Interviewer: What is the target?

Designer: It is a DUF7716 domain-containing protein from Paracoccus siganidrum, possibly just one domain of it. The binder is a nanobody.

Interviewer: Here are the sequences, each numbered sequentially rather than by an antibody scheme.

Target: MMTLRKALDQFEDLTWSDAIFIDRRQPINMDTVCLIHDPDDVEDEKVDLPDVAIELGFDYLMDVQSLQSICLNMREQMPDAKVEDIFRAFLFYLKNDAFIVIQ

Starting nanobody: QVQLQESGGGLVQAGGSLRLSCAASGRRFSYSRVGWFRQAPGKEREFVATISHLNGITYYTDSVKGRFTISRDNAKNTVYLQMNSLKPDDTAVYYCAATPHALGDYSPGGGYSYWGQGTQVTVSS

Modelled complex:
């Protein structure tokens, strides 16, 4: 597990076939604890969540491939984007179901 | 793998209503984006509506806004398209499609990995 800050800062290193799971009962911020895990790593094919996510009380947030696309979109608009800028783009997408537009 | 089955199509008079259902089997339906598309004879398949698994936000193509409503019932693994005030121009084969990706993709056939076989909707004048 890692913080959302670390996941966004190192988004290129994340495994594209993984998904991000978090405690959806808590506000999302840069200190949010993320489980980044294969969403198909389940023992019972009738269950939508990996056992580790269930045990933590974590729920599905987003696939890594989509997170990476959001981060890349922000970096294309602002080549010197810091992790704080990437986080704003990520929150914007979660809220608006659309990429942030700078300018 | 998600498998999708549409139902609820049929013949209806202009001004009438239909409700389409997209029933899913298999894993990951609750965190798949679901969209409805349609294809009229001789035309390309076009986007109709989508509902995000991320936050439940819905999008509609301009020609159906205010008339169609997409909704989701995760307990039944089903997405619905309520179609009101139907017009002859709504005549098409309607397809549901799903993707685990959060990206909003309104392009015909783009970004969606799993497709149903379609259900015919015919609106008579």
């Amino acid at each position: 597990m890692m913080t959302l800050r670390k996941a966004l800062d190192q988004f290129e290193d994340l495994t594209w076939s993984d998904a991000i799971f978090i405690d959806r009962r808590q506000p999302i911020n840069m200190d949010t604890v993320c489980l980044i895990h294969d969403p198909d790593d389940v023992e019972d094919e009738k269950v939508d969540l990996p056992d580790v996510a269930i045990e933590l009380g974590f729920d599905y947030l987003m696939d890594v491939q989509s997170l990476q696309s959001i981060c890349l979109n922000m970096r294309e608009q602002m080549p010197d984007a810091k992790v704080e800028d990437i986080f704003r783009a990520f929150l914007f997408y979660l809220k608006n179901d659309a990429f942030i537009v700078i300018q | 793998q998600v498998q999708l089955q549409e139902s609820g199509g049929g013949l209806v008079q202009a001004g009438g209503s239909l409700r389409l259902s997209c029933a899913a089997s298999g894993r990951r339906f609750s965190y798949s984006r679901v969209g409805w598309f349609r294809q009229a004879p001789g035309k390309e398949r076009e986007f109709v509506a989508t509902i995000s698994h991320l936050n439940g936000i819905t999008y509609y193509t301009d020609s159906v806004k205010g008339r169609f409503t997409i909704s989701r019932d995760n307990a039944k693994n089903t997405v619905y398209l309520q179609m009101n005030s139907l017009k002859p121009d709504d005549t098409a084969v309607y397809y549901c499609a799903a993707t685990p990706h959060a990206l909003g993709d309104y392009s015909p056939g783009g970004g969606y990995s799993y497709w149903g076989q379609g259900t015919q909707v015919t609106v008579s004048s």

What is the site like?

Designer: The target presents an acidic loop with D40, E45 and D48, and a strand from Y60 to D63. Nearby are helical residues, including S66, Y93 and L94, and another loop carrying D97, A98 and F99. All structures and binding outcomes here are computational estimates, and none has been measured.

Interviewer: What does R27F+A102F do to the nanobody?

Designer: The pair is computed to be unfavorable. In CDR1, R27 forms a salt bridge with target D40, while in CDR3, A102 rests against target M62. Phenylalanine removes the charge from one and may crowd the other, but the variant has no reliable pose to show which matters.

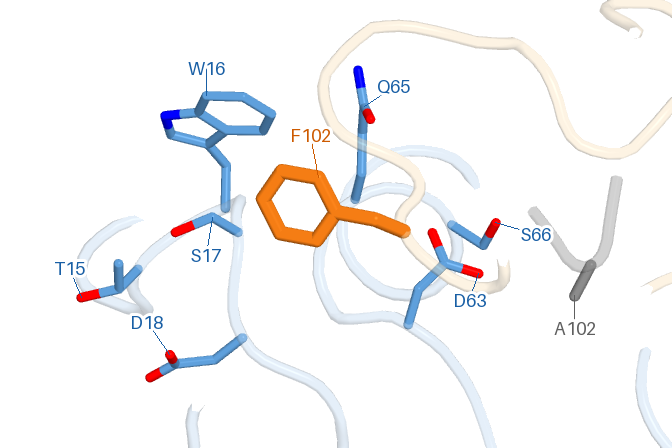
A102F, overlaid on the earlier pose near target D63, Q65 and S66, with the old side chain gray, the new one orange and target residues blue. Dashes in these pictures mark polar contacts in a single prediction; the description keeps to bonds found in a majority of the models.

Interviewer: And A102G alone?

Designer: That is also computed to be unfavorable. The backbone of A102 hydrogen-bonds to target D63, S66 and Y93. Glycine removes the methyl group and may loosen that backbone, though the new pose is uncertain.

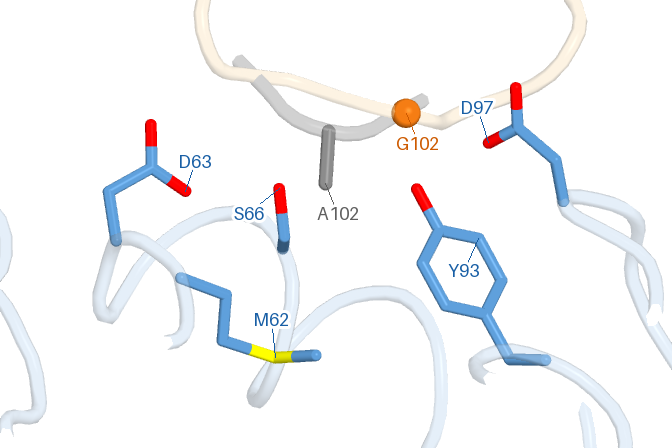
A102G with target M62, D63, S66 and Y93.

Interviewer: What about Y31R+A102S?

Designer: Together they are computed to be unfavorable. Y31, in CDR1, lies against target D48 and Y60. Arginine adds charge there and serine makes position 102 polar, but without a dependable pose I cannot separate their effects.

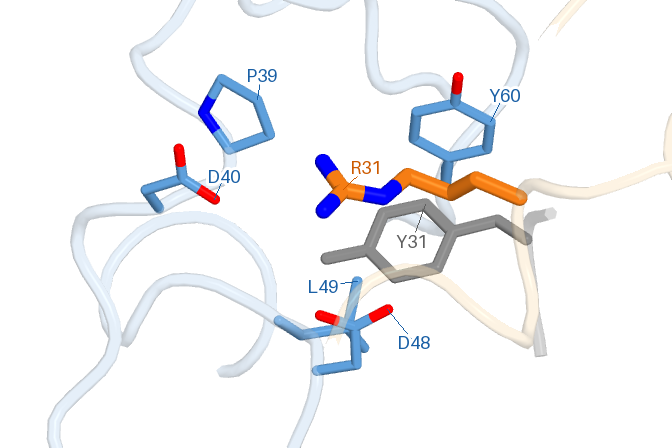
Y31R near target D48, L49 and Y60.

Interviewer: How does R27S+L103K fare?

Designer: Its effect is computed to be unfavorable. Serine gives up R27's salt bridge, and lysine puts a charge where CDR3's L103 meets target Y93 and F99. Either could be costly, and the placement is unresolved.

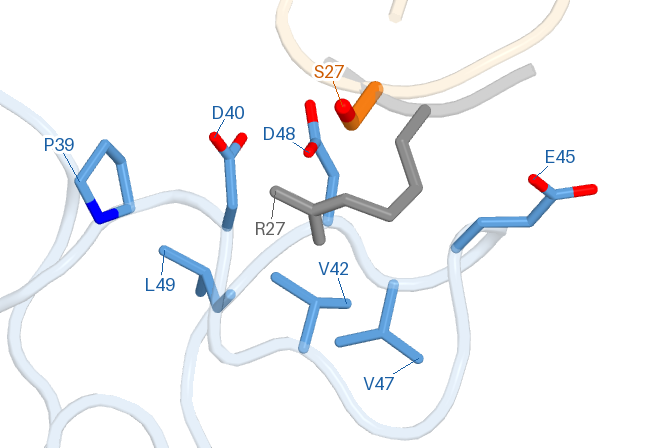
R27S beside target D40, V42 and E45.

Interviewer: And R27S+L54N?

Designer: This too is computed to be unfavorable, with no trustworthy pose. Besides the loss of R27, a polar amide replaces the CDR2 leucine that sits against target Y93 and L94, plausibly a poor match for those hydrophobic surfaces.

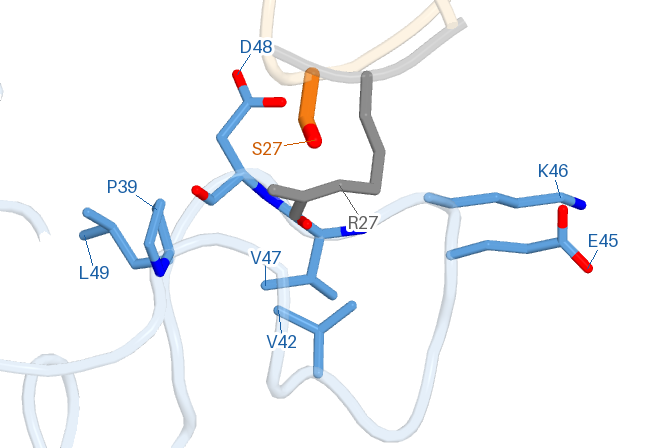
R27S, overlaid on the earlier pose near target V42, E45 and D48.

Interviewer: What happens with R28S+L54R?

Designer: They are computed to be strongly unfavorable. CDR1 loses R28, another partner for target D40, and a charge arrives beside target Y93 and L94. Both explanations are inferences, since the pose is uncertain. The starting sequence remains the working design.

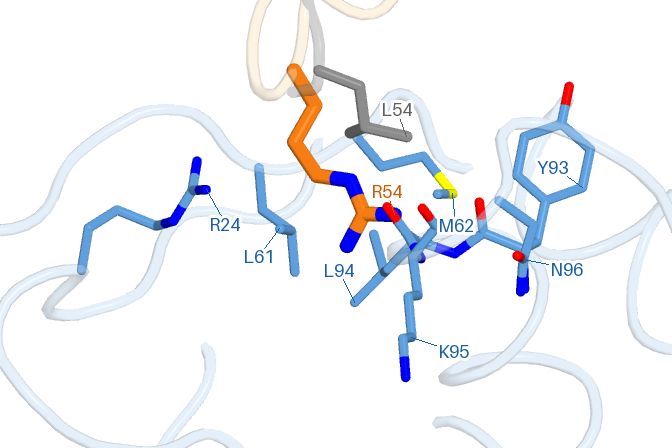
L54R, overlaid on the earlier pose near target Y93, L94 and K95.

Interviewer: What does I57V do?

Designer: It is computed to be about neutral, and is not kept. In CDR2, isoleucine touches target N96 and D97, while the shorter valine keeps only D97. The extra carbon appears dispensable.

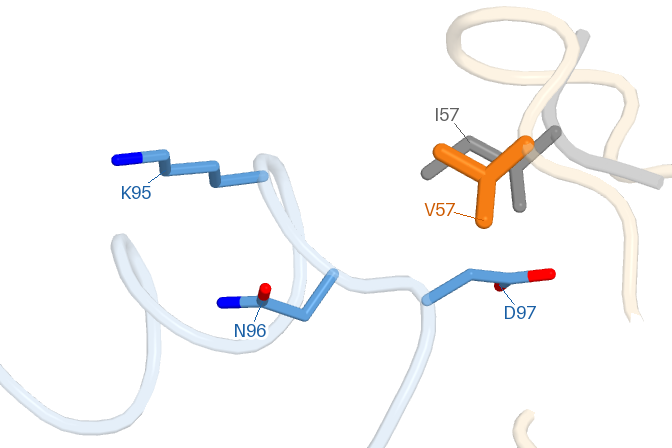
I57V with target K95, N96 and D97.

Interviewer: And R33N?

Designer: Predicted binding hardly changes, so R33 stays. This CDR1 arginine forms a salt bridge with target D97, which asparagine only grazes. The bridge may add little, or closer A102 packing may compensate.

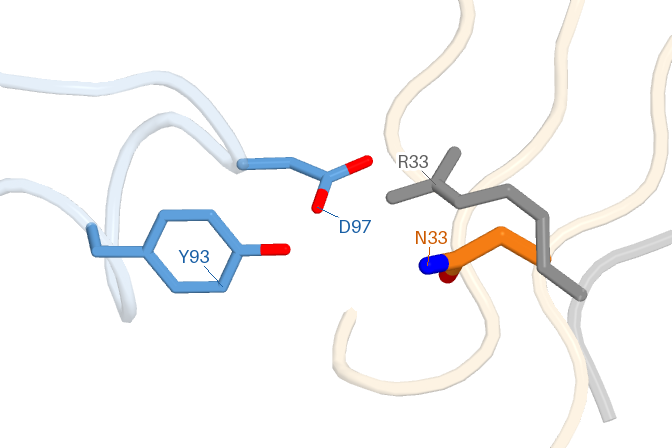
R33N with target Y93 and D97.

Interviewer: How about Y31R+D105N?

Designer: This pair is computed to be favorable and becomes the working design. Like tyrosine, R31 hydrogen-bonds to the backbone of target D48 and lies against Y60, but it adds a salt bridge with D48. In CDR3, D105 has no stable contact, while N105 brushes target D97 and A98. Removing a negative charge near D97 may help, though this round cannot divide the credit. Arginine's success here suggests that A102S was the difficulty earlier.

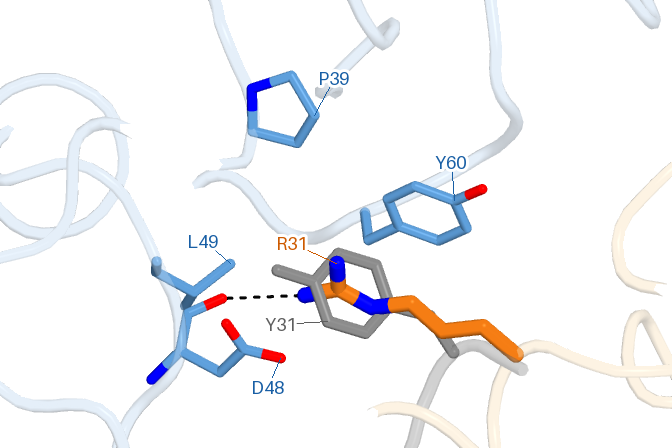
Y31R with target P39, D48, L49 and Y60.

Interviewer: What comes of S52G?

Designer: It is computed to be strongly favorable and joins the working design. CDR2's S52 hydrogen-bonds to target D97, which glycine scarcely touches. However, the backbones of binder H53, L54 and N55 now bond to D97. Removing the side chain apparently lets the loop cradle the aspartate, trading one bond for several.

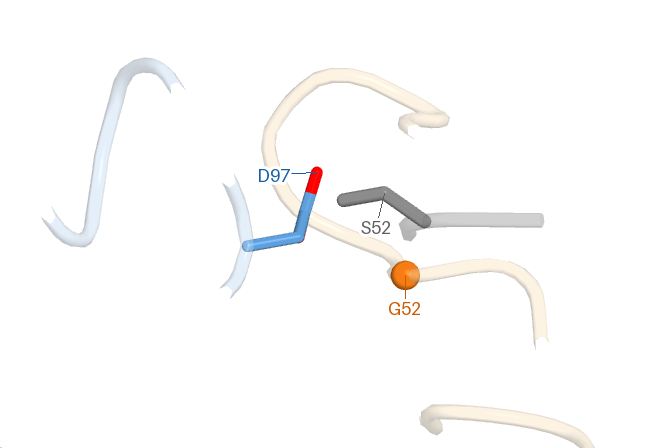
S52G beside target D97.

Interviewer: And G52S+N55L?

Designer: That combination is computed to be strongly unfavorable, and its pose is unreliable. Restoring serine probably obstructs the cradle. Leucine also lacks the amide with which CDR2's N55 bonds to the backbone of target K95, but its own cost is unknown.

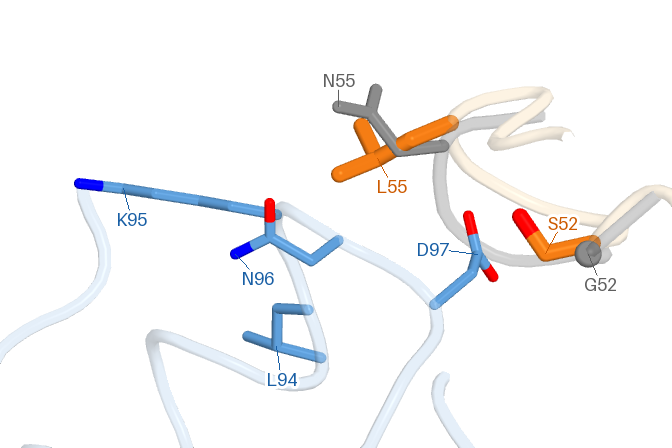
G52S and N55L, overlaid on the earlier pose near target K95, N96 and D97.

Interviewer: What about L54F+I57V?

Designer: The result is computed to be roughly neutral, so neither is kept. F54 still meets target Y93 and L94, exchanging L61 for M62, and V57 retains isoleucine's contacts. Both keep their backbone bonds to target D97, which may explain why these hydrophobic substitutes are tolerated.

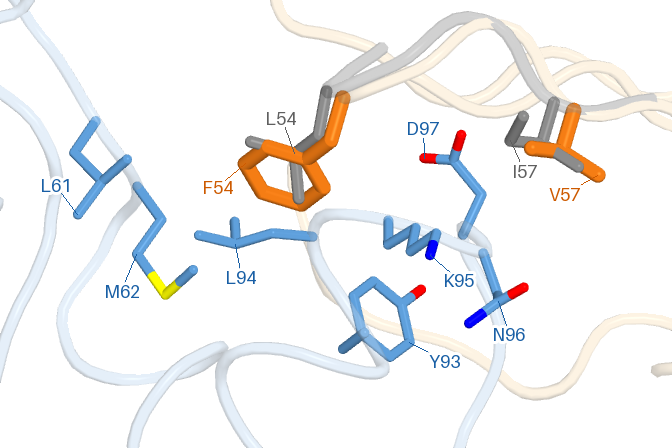
L54F and I57V with target M62, Y93, L94 and D97.

Interviewer: Does R33L change anything?

Designer: It is computed to make little difference and is left out. R33 now bonds to the backbone of target D97, whereas leucine makes no lasting contact. As with asparagine, the arginine seems optional.

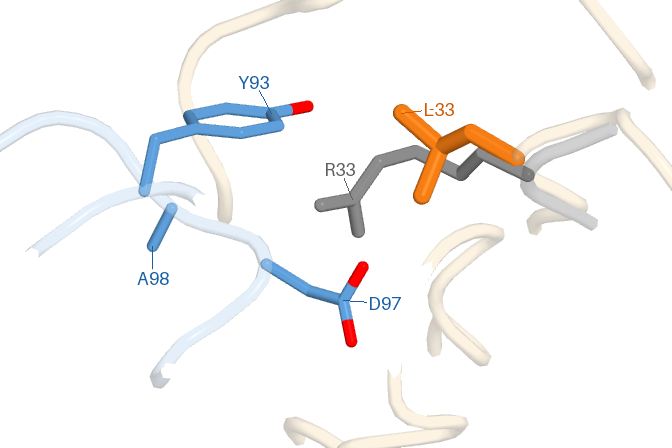
R33L near target Y93, D97 and A98.

Interviewer: What does R31N do?

Designer: This mutation is computed to be strongly unfavorable. Asparagine still touches target Y60 but loses both the salt bridge and the hydrogen bond to D48. Binder R28 loses its bridge to D48 too, so R31 may help position its neighbor.

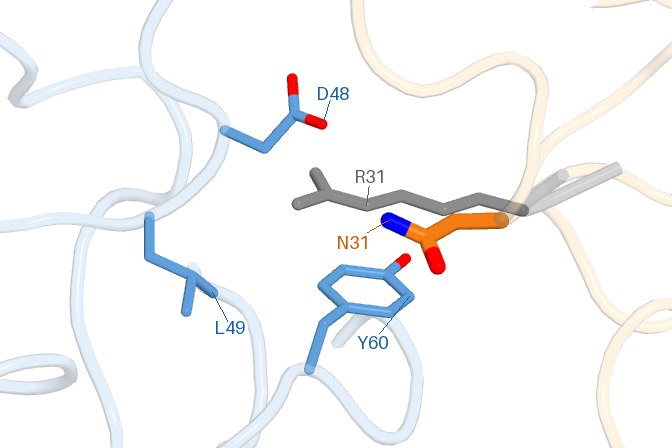
R31N with target D48, L49 and Y60.

Interviewer: And going back with R31Y?

Designer: The reversal is computed to be strongly unfavorable as well. Tyrosine rests against target D48 and Y60 without bonding to them, and binder R27 and R28 both lose their bridges to D48. This isolates the value of R31 in the working design, and suggests that packing cannot replace its charge.

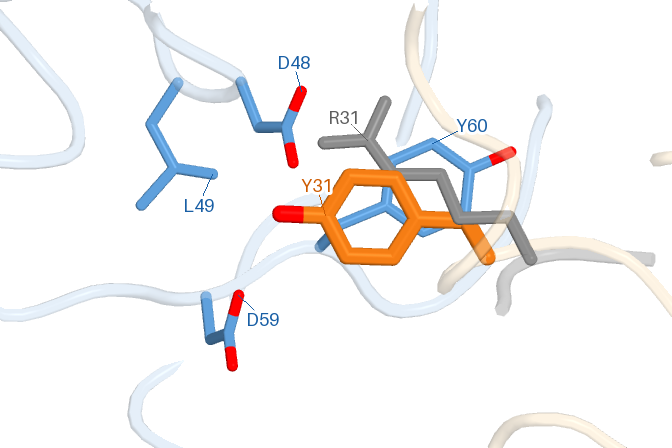
R31Y with target D48, L49, D59 and Y60.

Interviewer: How does G56V fare?

Designer: Valine there is computed to be strongly unfavorable. G56 contributes a backbone bond to target D97 within the CDR2 cradle. A branched side chain may distort that turn, although no reliable pose confirms it.

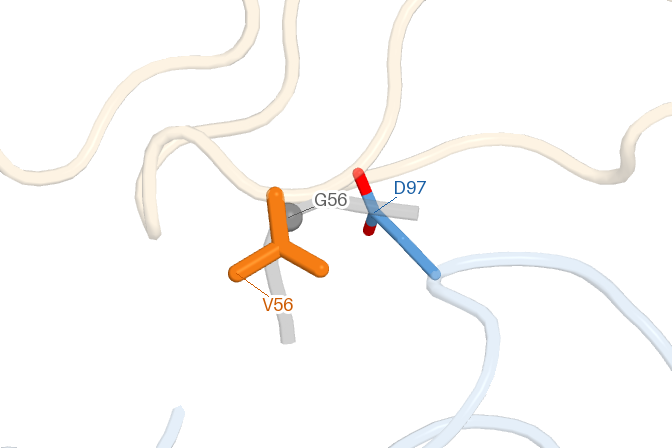
G56V beside target D97.

Interviewer: What about A102P?

Designer: It is computed to be strongly unfavorable. Proline keeps alanine's packing against target S66, Y93 and F99, but it has no backbone NH, and the hydrogen bond to S66 disappears. Binder L103 also loses its bond to target Y93, and G56 and I57 lose theirs to D97, so the disturbance seems to spread.

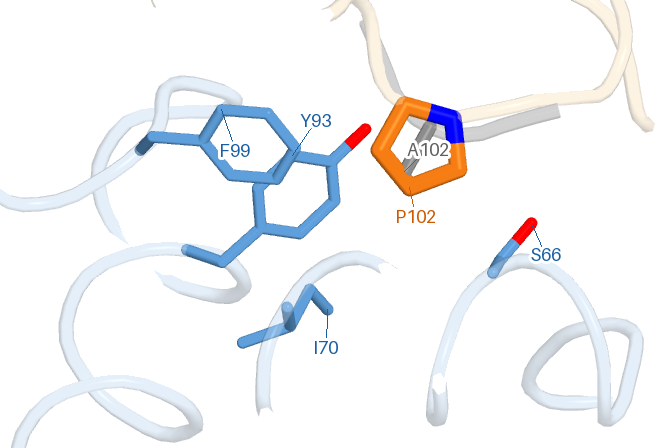
A102P with target S66, I70, Y93 and F99.

Interviewer: And P100H?

Designer: That change is computed to be strongly unfavorable. CDR3's P100 only skims target D63 and S66, and histidine makes no consistent contact, so direct contacts explain little. Binder H53 and L54 lose their backbone bonds to target D97, hinting that proline helps hold the loops in place.

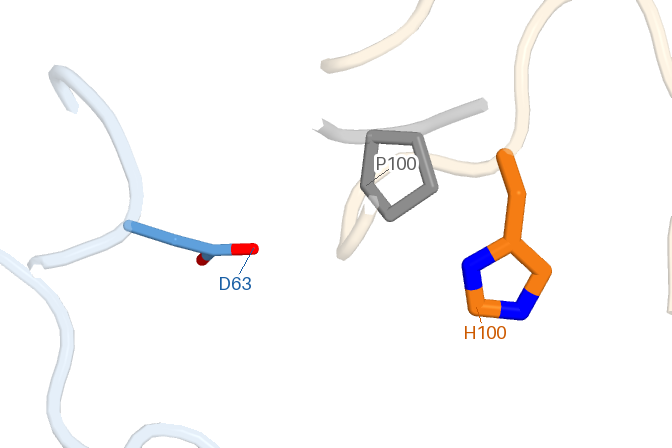
P100H near target D63.

Interviewer: Which design is best overall?

Designer: It is the one carrying Y31R+S52G+D105N, which is predicted to bind far better than the start, with a confidently modelled interface.

Final nanobody: QVQLQESGGGLVQAGGSLRLSCAASGRRFSRSRVGWFRQAPGKEREFVATIGHLNGITYYTDSVKGRFTISRDNAKNTVYLQMNSLKPDDTAVYYCAATPHALGNYSPGGGYSYWGQGTQVTVSS

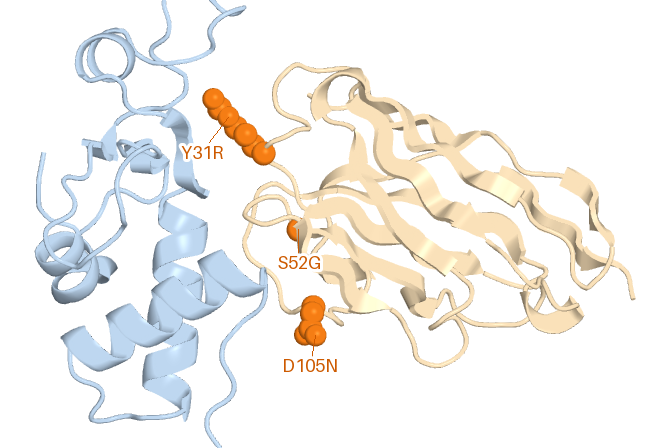
The whole final complex, with the target pale blue, the binder pale orange and the side chains that differ from the start as orange spheres.

Interviewer: So what does this target want from a binder?

Designer: The predictions favor positive charge facing its acidic loop, above all binder R31 against target D48. Binder R27 and R28 add salt bridges, though they are only ever replaced alongside other mutations.

Around target D97, the predictions favor a cradle of backbone bonds from binder residues 53 to 57, with glycine at 52 and 56. A hydrophobic residue at 54, leucine or phenylalanine, suits target Y93 and L94. In CDR3, they favor proline at 100 and alanine at 102, which offers both a small methyl group and a backbone NH. N105 is retained, but its own contribution is untested.

Binder positions 33 and 57 tolerate the substitutions tried. The predictions argue against removing the charge at 31, adding side chains at 52 or 56, and replacing P100 or A102, and less certainly against polar or charged residues at 54 and 103.